# Substitutions in a nanobody against a Bacteroides DUF4286 family protein

The target was a DUF4286 family protein from Bacteroides sp.

Target sequence: MMTIFNTTFFFAEAIAEKLRAELRTHWLKASTSLGVLPPLVLRMDAEEGVCRLAIQTYLQSPVEAERFEQEIASVLISYLTSMFGPEQFTAFSTIMEETEL

Starting nanobody (VHH), numbered sequentially rather than by an antibody scheme: QVQLQESGGGLVQAGGSLRLSCAASGTTSSILFTGWYRQAPGKERELVAGITSDGDTRYADSVKSRFTISRDNAKNTVYLQMNSLKPEDTAVYYCAAFAFDGIYRFYWGQGTQVTVSS

In silico complex, binder last:
Amino acid sequence: MMTIFNTTFFFAEAIAEKLRAELRTHWLKASTSLGVLPPLVLRMDAEEGVCRLAIQTYLQSPVEAERFEQEIASVLISYLTSMFGPEQFTAFSTIMEETEL
Amino acid sequence: QVQLQESGGGLVQAGGSLRLSCAASGTTSSILFTGWYRQAPGKERELVAGITSDGDTRYADSVKSRFTISRDNAKNTVYLQMNSLKPEDTAVYYCAAFAFDGIYRFYWGQGTQVTVSS
């Protein structure tokens, strides 16, 4: 029914303000434009100076989620990794589908 | 679209200097980040230095204080000044630009060889 493209970002506090601005400008804009619902941005508890944030993009199908991964997520993660370095930034993505218990 | 032309590579003695140039053409206003990357034989390509459209710079630890990245917006050219060169700096150096012109994309130059001899 609903497909969710979830990406979790792990980053140092030192880059947090700049990273959030980059995500707002590029990632969130893409998620809003391509998603079938407004995206969710979720803060997770920081651990040992590592900030954690998730962005959930709601897409109509797994096919559209794979396109989002290839055209948006993969290239933006590469860009952010170049900008901040792997010591300060990493991310991983999961495609999930709505289900029942 | 963005096209990148590198120049300035070559052979240099250890302790010497070189300046690499990366001239951009096409939709250059769409560039968000330009970086110099290098790849030595048997190693993965690594970022050496990068500069964002708003002027922030980043350097690999191995080249900090020896290399300087800069940009001339009037010429759409990014420079890498390489001082105090070491044999370990020997690699093919690539210029790359990350841009948004309707899609997000990296554009790459063809690469220029830098060889530092003892």

All structures and changes in binding described here were computed, and none was measured.

## T52S

The T52S variant, altered in CDR2, was predicted to bind much more tightly than the starting nanobody. Thr52 had only grazed target Met83, and Ser52 made similarly faint contact with Met83 and Lys18. Serine keeps the hydroxyl of threonine but lacks its methyl group, which may have eased crowding, although the contacts did not explain so large a gain. This variant became the reference, the design on which further substitutions were made and against which they were judged.

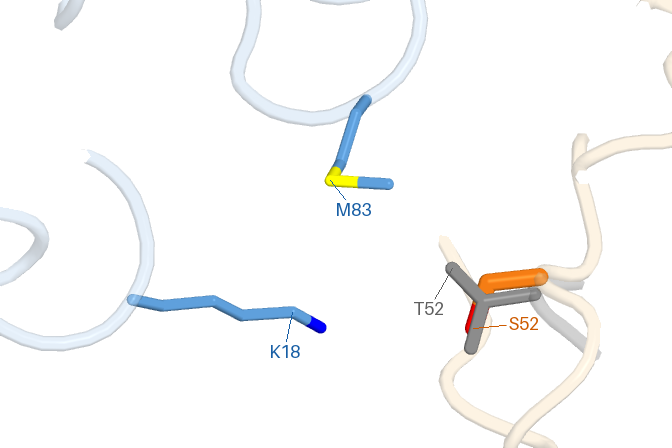
T52S, with the old side chain in gray, the new one in orange and target Lys18 and Met83 in blue. These views use one predicted model apiece and draw its polar contacts as dashes; some don't hold up in repeat predictions, and the text doesn't count them.

## Y104G

In CDR3, Y104G was expected to hurt binding severely. Tyr104 of the reference formed a hydrogen bond with target His26 and lay against His26, Ile72 and Leu76, pairing a polar interaction with nonpolar packing. The glycine variant could not be placed reliably on the target. Removal of the whole side chain, perhaps with added loop flexibility, was the likely cause, and Tyr104 was retained.

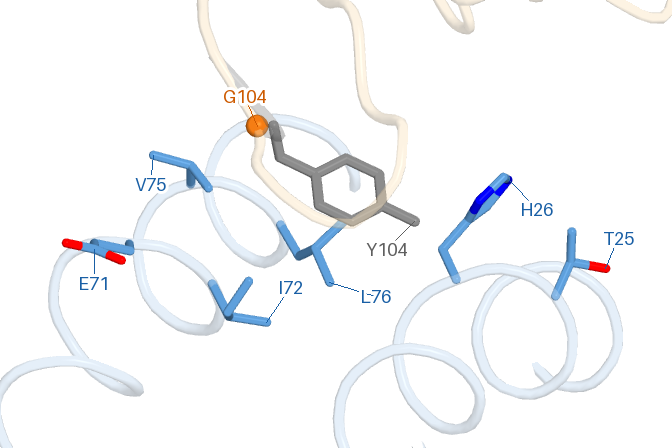
Y104G beside target His26, Ile72, Val75 and Leu76.

## Y104E

The Y104E variant was expected to be a far weaker binder than the reference and was discarded. Its binding geometry was uncertain, so no new contacts could be assigned. Glutamate can accept hydrogen bonds, but its charge was probably a poor match for target Ile72 and Leu76, the nonpolar residues that the tyrosine had covered.

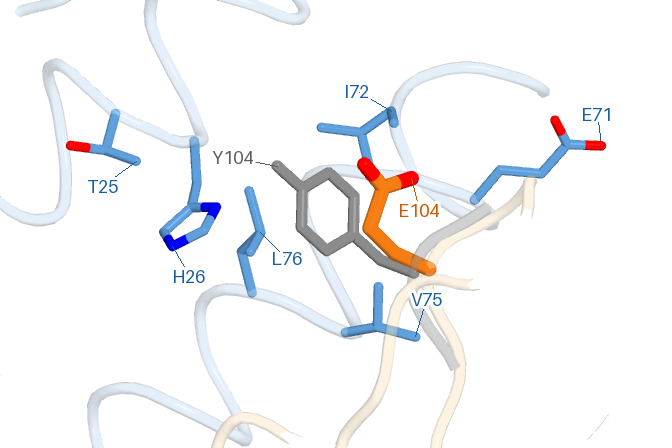
Y104E, superimposed on the reference pose, near target His26, Glu71, Ile72 and Leu76.

## F33N/S52Y/F98I

Combining F33N, S52Y and F98I, one in each CDR, gave much weaker predicted binding. In the reference, Phe33 rested on target Tyr79 and Ser82, and Phe98 on target Val75, Leu76 and Tyr79. The variant lost both rings around Tyr79, gained bulk at position 52 and yielded no dependable model of the complex. Any of these changes could have been responsible, and none was kept.

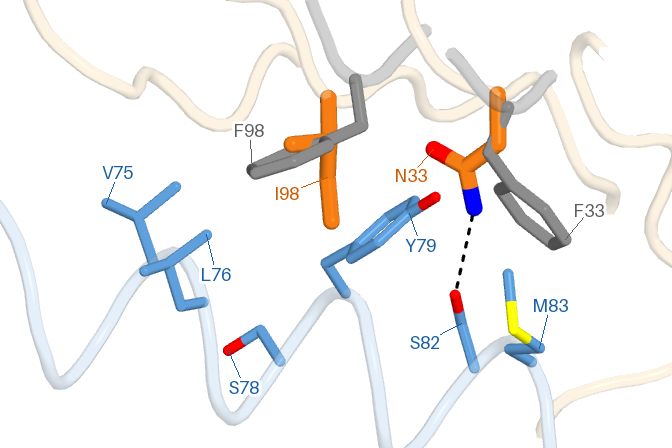
F98I and F33N with target Val75, Leu76, Tyr79 and Ser82.

## F98L

F98L alone was predicted to weaken binding sharply. Phe98 had lain against Val75, Leu76 and Tyr79 on a target helix, whereas the leucine variant had no well-defined position on the target. Because leucine is also nonpolar, the result suggested that the size or flat shape of the ring mattered beyond its hydrophobicity. The reference was unchanged.

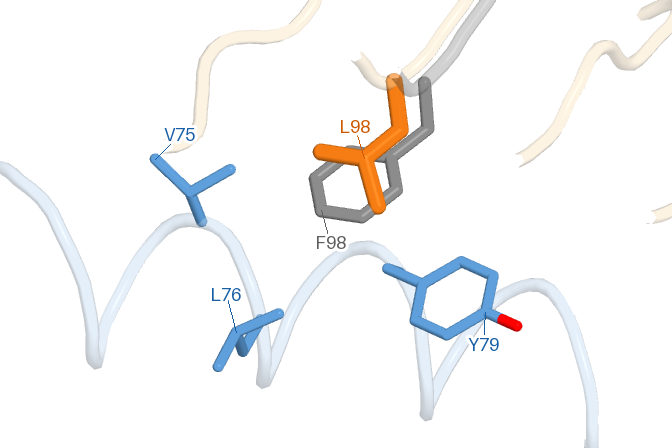
F98L beside target Val75, Leu76 and Tyr79.

## S52R/D56Y/Y104F

The S52R/D56Y/Y104F variant was predicted to bind much more weakly and was set aside. It removed the carboxylate through which binder Asp56 formed a salt bridge with target Lys18, and introduced a positive charge near that lysine. It also deleted the Tyr104 hydroxyl, the presumed hydrogen-bonding partner of target His26. No trustworthy complex emerged, and these plausible costs could not be separated.

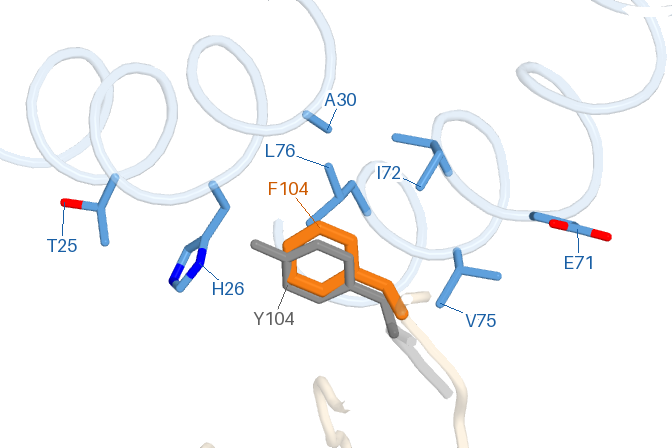
Y104F from the triple variant, with target His26, Ile72, Val75 and Leu76.

## Y104H

A much weaker binder was expected from Y104H. Histidine is aromatic and can form hydrogen bonds, but it is shorter and more polar than tyrosine, and may have been unable to span target His26, Ile72 and Leu76. The modelled complex was too uncertain to confirm this, and the reference kept its tyrosine.

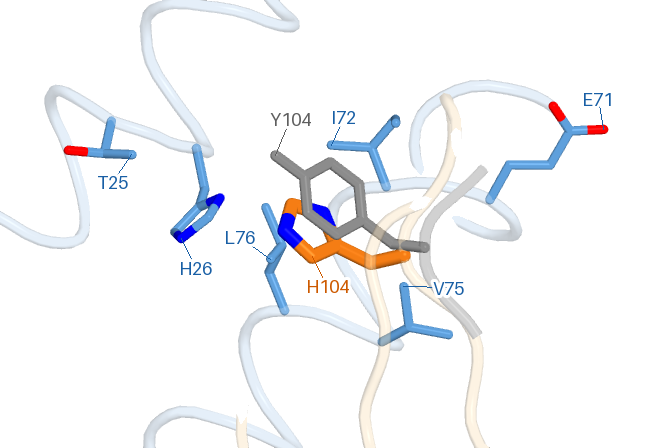
Y104H, overlaid on the reference pose, with target His26, Ile72 and Leu76.

## F33L/D56T/Y104W

Together, F33L/D56T/Y104W were expected to hurt considerably. The nanobody adopted a different pose, in which Leu33 still met target Tyr79 but not Ser82, and Thr56 made no stable contact in place of the salt bridge to target Lys18. Trp104 lay away from the tyrosine's site, against target Lys29 and Ser33, with a backbone hydrogen bond to the latter. These new contacts apparently did not offset the losses, and the variant was dropped.

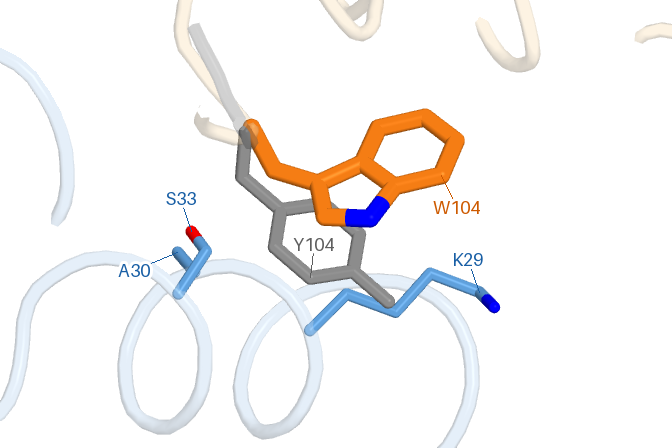
Y104W with target Lys29, Ala30 and Ser33, with the reference nanobody superimposed on the new pose.

## F33L/F98H/Y104V

Predicted binding fell steeply with F33L/F98H/Y104V, which was not carried forward. Binder Phe33 and Phe98 had both contacted target Tyr79, while Tyr104 had reached target His26, Ile72 and Leu76. With smaller or more polar residues at all three positions, no reliable binding mode was found. A general loss of nonpolar packing was a reasonable interpretation.

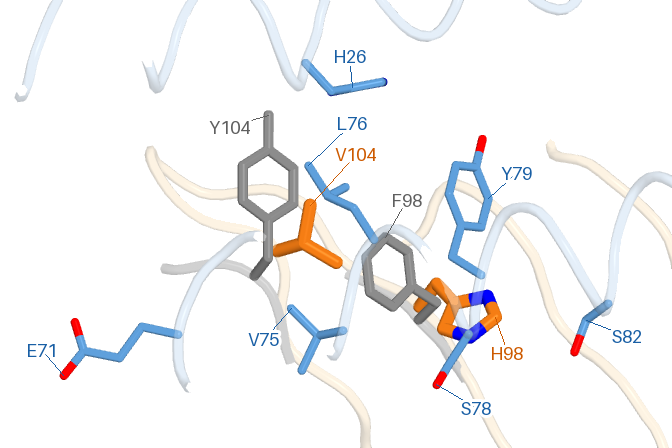
Y104V and F98H, placed on the reference pose, near target His26, Val75, Leu76 and Tyr79.

## F33L/D54I/Y104W

The F33L/D54I/Y104W variant was expected to be a much weaker binder, leaving the reference in place. Binder Asp54 had only brushed target Lys18, although its charge may have attracted the lysine. The other substitutions altered the residues facing target Tyr79 and His26, and the resulting contacts could not be established. Both variants containing F33L and Y104W thus fared poorly, but neither isolated the cause.

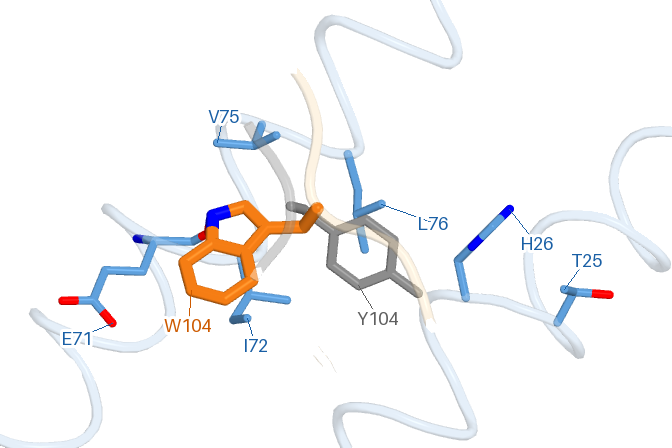
Y104W from the triple variant, beside target His26, Ile72, Val75 and Leu76.

## F33L/Y104M/F106I

With F33L/Y104M/F106I, the nanobody was predicted to bind far more weakly. Leu33 preserved the contacts with target Tyr79 and Ser82. Met104 lacked the tyrosine's hydrogen bond but lay against target His26, Val75, Leu76 and Tyr79. In CDR3, Phe106 had covered target Ser78 and Tyr79, whereas Ile106 only skimmed Val75.

Nearby, binder Phe98 exchanged target Val75 and Leu76 for Ser78, and binder Ile103 gained contact with target Ile72. Poorer packing along the helix may have outweighed the additions, but no single substitution could be blamed. The variant was not adopted.

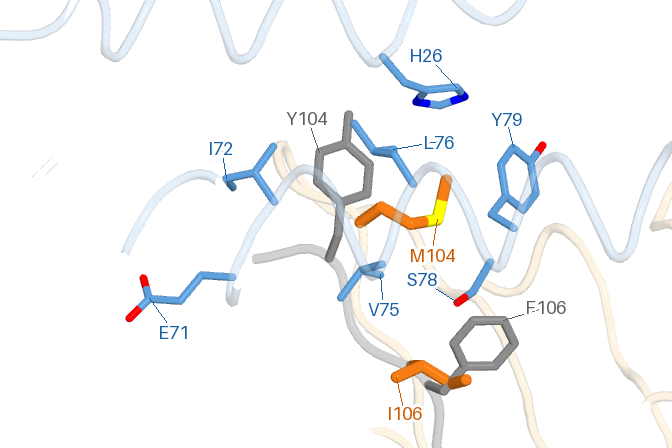
Y104M and F106I with target His26, Val75, Leu76, Ser78 and Tyr79.

## D56E/F98Y/Y104T

The combination D56E/F98Y/Y104T was expected to hurt greatly and was rejected. Glu56 conserved the charge that had paired with target Lys18, and Tyr98 conserved the ring that had faced target Val75, Leu76 and Tyr79. Thr104 was the least conservative change and may have been too short to replace tyrosine against target His26. Without a credible bound structure or single variants, this remained conjecture.

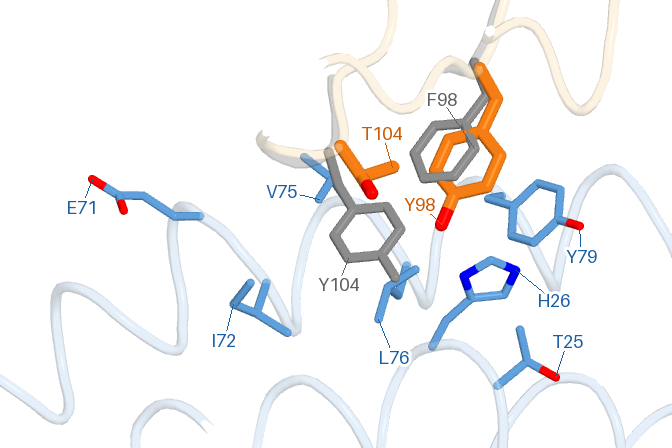
Y104T and F98Y, superimposed on the reference pose, with target His26, Ile72, Leu76 and Tyr79.

## Y104F

On its own, Y104F was predicted to make binding much weaker. Only a hydroxyl was removed, yet the nanobody's placement on the target became uncertain. This suggested that, with the rest of this CDR3 unchanged, the ring relied on the hydrogen bond to target His26 to sit well against Ile72 and Leu76. The reference still carried only T52S.

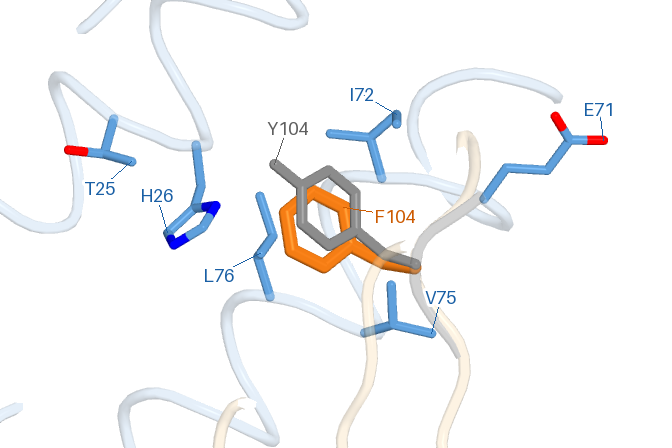
Y104F, overlaid on the reference pose, beside target His26, Ile72 and Leu76.

## F98Y/Y104M/F106E

The F98Y/Y104M/F106E variant was expected to be a stronger binder than the reference. Tyr98 kept contact with target Val75 and Tyr79 and exchanged Leu76 for Ser78. Met104 gave up the hydrogen bond and the contact with target Ile72, but nestled against His26, Val75, Leu76 and Tyr79. Glu106 met target Val75 instead of Ser78 and Tyr79. Two unchanged binder residues also gained contacts, Phe100 with target His26 and Lys29, and Ile103 with target Ile72.

Flexible, nonpolar methionine may have let CDR3 settle more broadly over the helices, compensating for the lost hydrogen bond. However, Met104 had reached the same residues in the unfavorable F33L/Y104M/F106I variant, and Tyr98 had also appeared in an unfavorable combination. The gain could therefore be assigned only to the set, which joined T52S in the new reference.

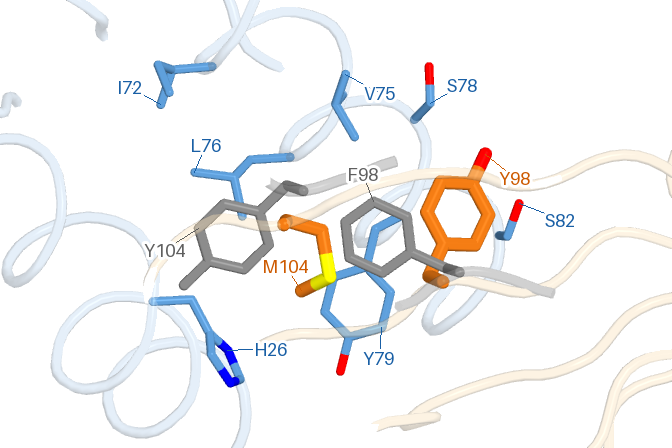
Y104M and F98Y with target His26, Val75, Leu76, Ser78 and Tyr79.

## Y98V

Relative to the new reference, the Y98V variant was predicted to bind much more weakly. Tyr98 had spanned target Val75, Ser78 and Tyr79, a surface probably too wide for the short, branched valine, and no convincing complex was obtained. As with F98L, an aliphatic residue appeared unable to replace the ring. Tyr98 was retained.

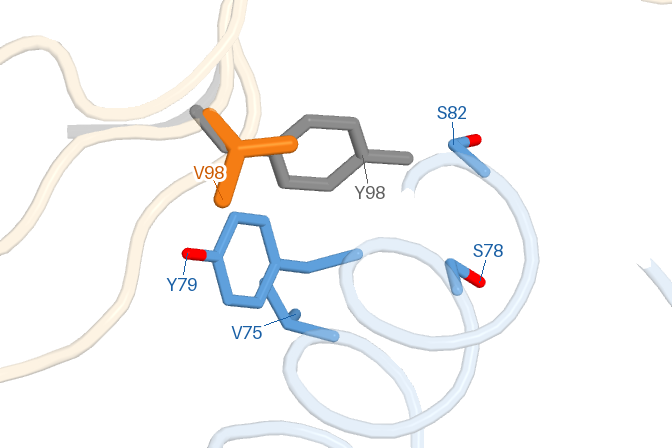
Y98V, placed on the reference pose, with target Val75, Ser78, Tyr79 and Ser82.

## Y98H/M104W/E106R

A large loss of predicted binding followed Y98H/M104W/E106R, and the reference stood. All three replaced residues had touched target Val75, and Tyr98 and Met104 had also met target Tyr79. The variant's contacts were indeterminate. A smaller ring at 98, rigid bulk at 104 or charge reversal at 106 could each have disturbed the fit of CDR3.

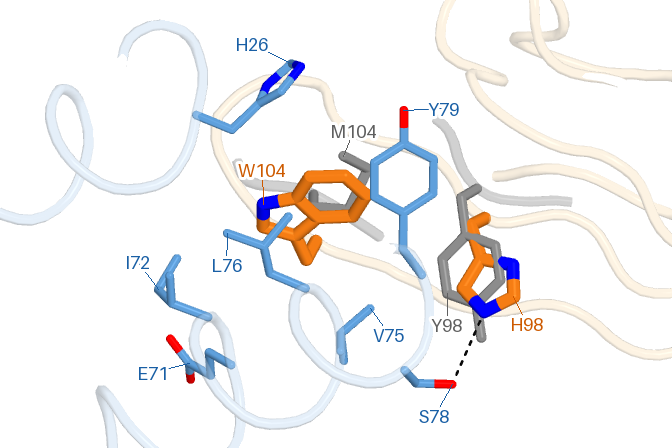
M104W and Y98H near target His26, Val75, Leu76 and Tyr79.

## F33W

The CDR1 substitution F33W was expected to leave binding essentially unchanged. Trp33 contacted target Tyr79, Ser82 and Met83, just as Phe33 did in the reference. The site appeared to accommodate the larger ring without offering it another partner, and Phe33 was kept.

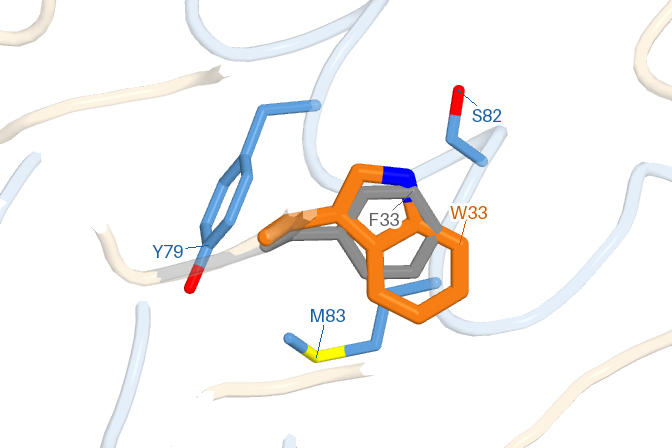
F33W beside target Tyr79, Ser82 and Met83.

## T52S/F98Y/Y104M/F106E and the preferences of the target

The best design overall carried T52S/F98Y/Y104M/F106E. It was predicted to bind much more tightly than the starting nanobody, and its interface was modelled with confidence.

Final sequence: QVQLQESGGGLVQAGGSLRLSCAASGTTSSILFTGWYRQAPGKERELVAGISSDGDTRYADSVKSRFTISRDNAKNTVYLQMNSLKPEDTAVYYCAAYAFDGIMREYWGQGTQVTVSS

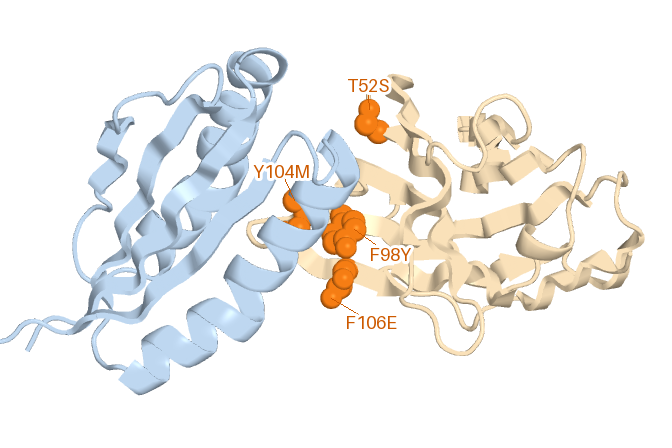
The final complex, with the target in pale blue, the nanobody in pale orange and the side chains changed by T52S/F98Y/Y104M/F106E as orange spheres.

The predictions favored a binder that covered the target's helical surface at His26, Ile72, Val75, Leu76 and Tyr79 with aromatic and nonpolar side chains. Binder position 98 did best with phenylalanine or tyrosine, and position 33 accepted phenylalanine or tryptophan. Position 104 depended on its neighbors: hydrogen-bonding tyrosine was preferred in the original CDR3, but methionine together with Tyr98 and Glu106 did better. Binder Leu32, Phe100 and Ile103 extended this packing.

Around that core, the favored design had a small serine at 52 and salt bridges from Asp54 and Asp56 to target Lys18, although neither aspartate was varied alone. Target Ser82 formed hydrogen bonds with binder Tyr37 and, through its backbone, with binder Arg58, and also lay against framework Leu47.

The predictions argued against leucine or valine at 98, and against glycine, glutamate, histidine or phenylalanine as lone replacements for Tyr104. Most combinations that replaced several aromatic residues were also disfavored. The exception kept rings at 33 and 98 and drew more of CDR3 into contact with the target.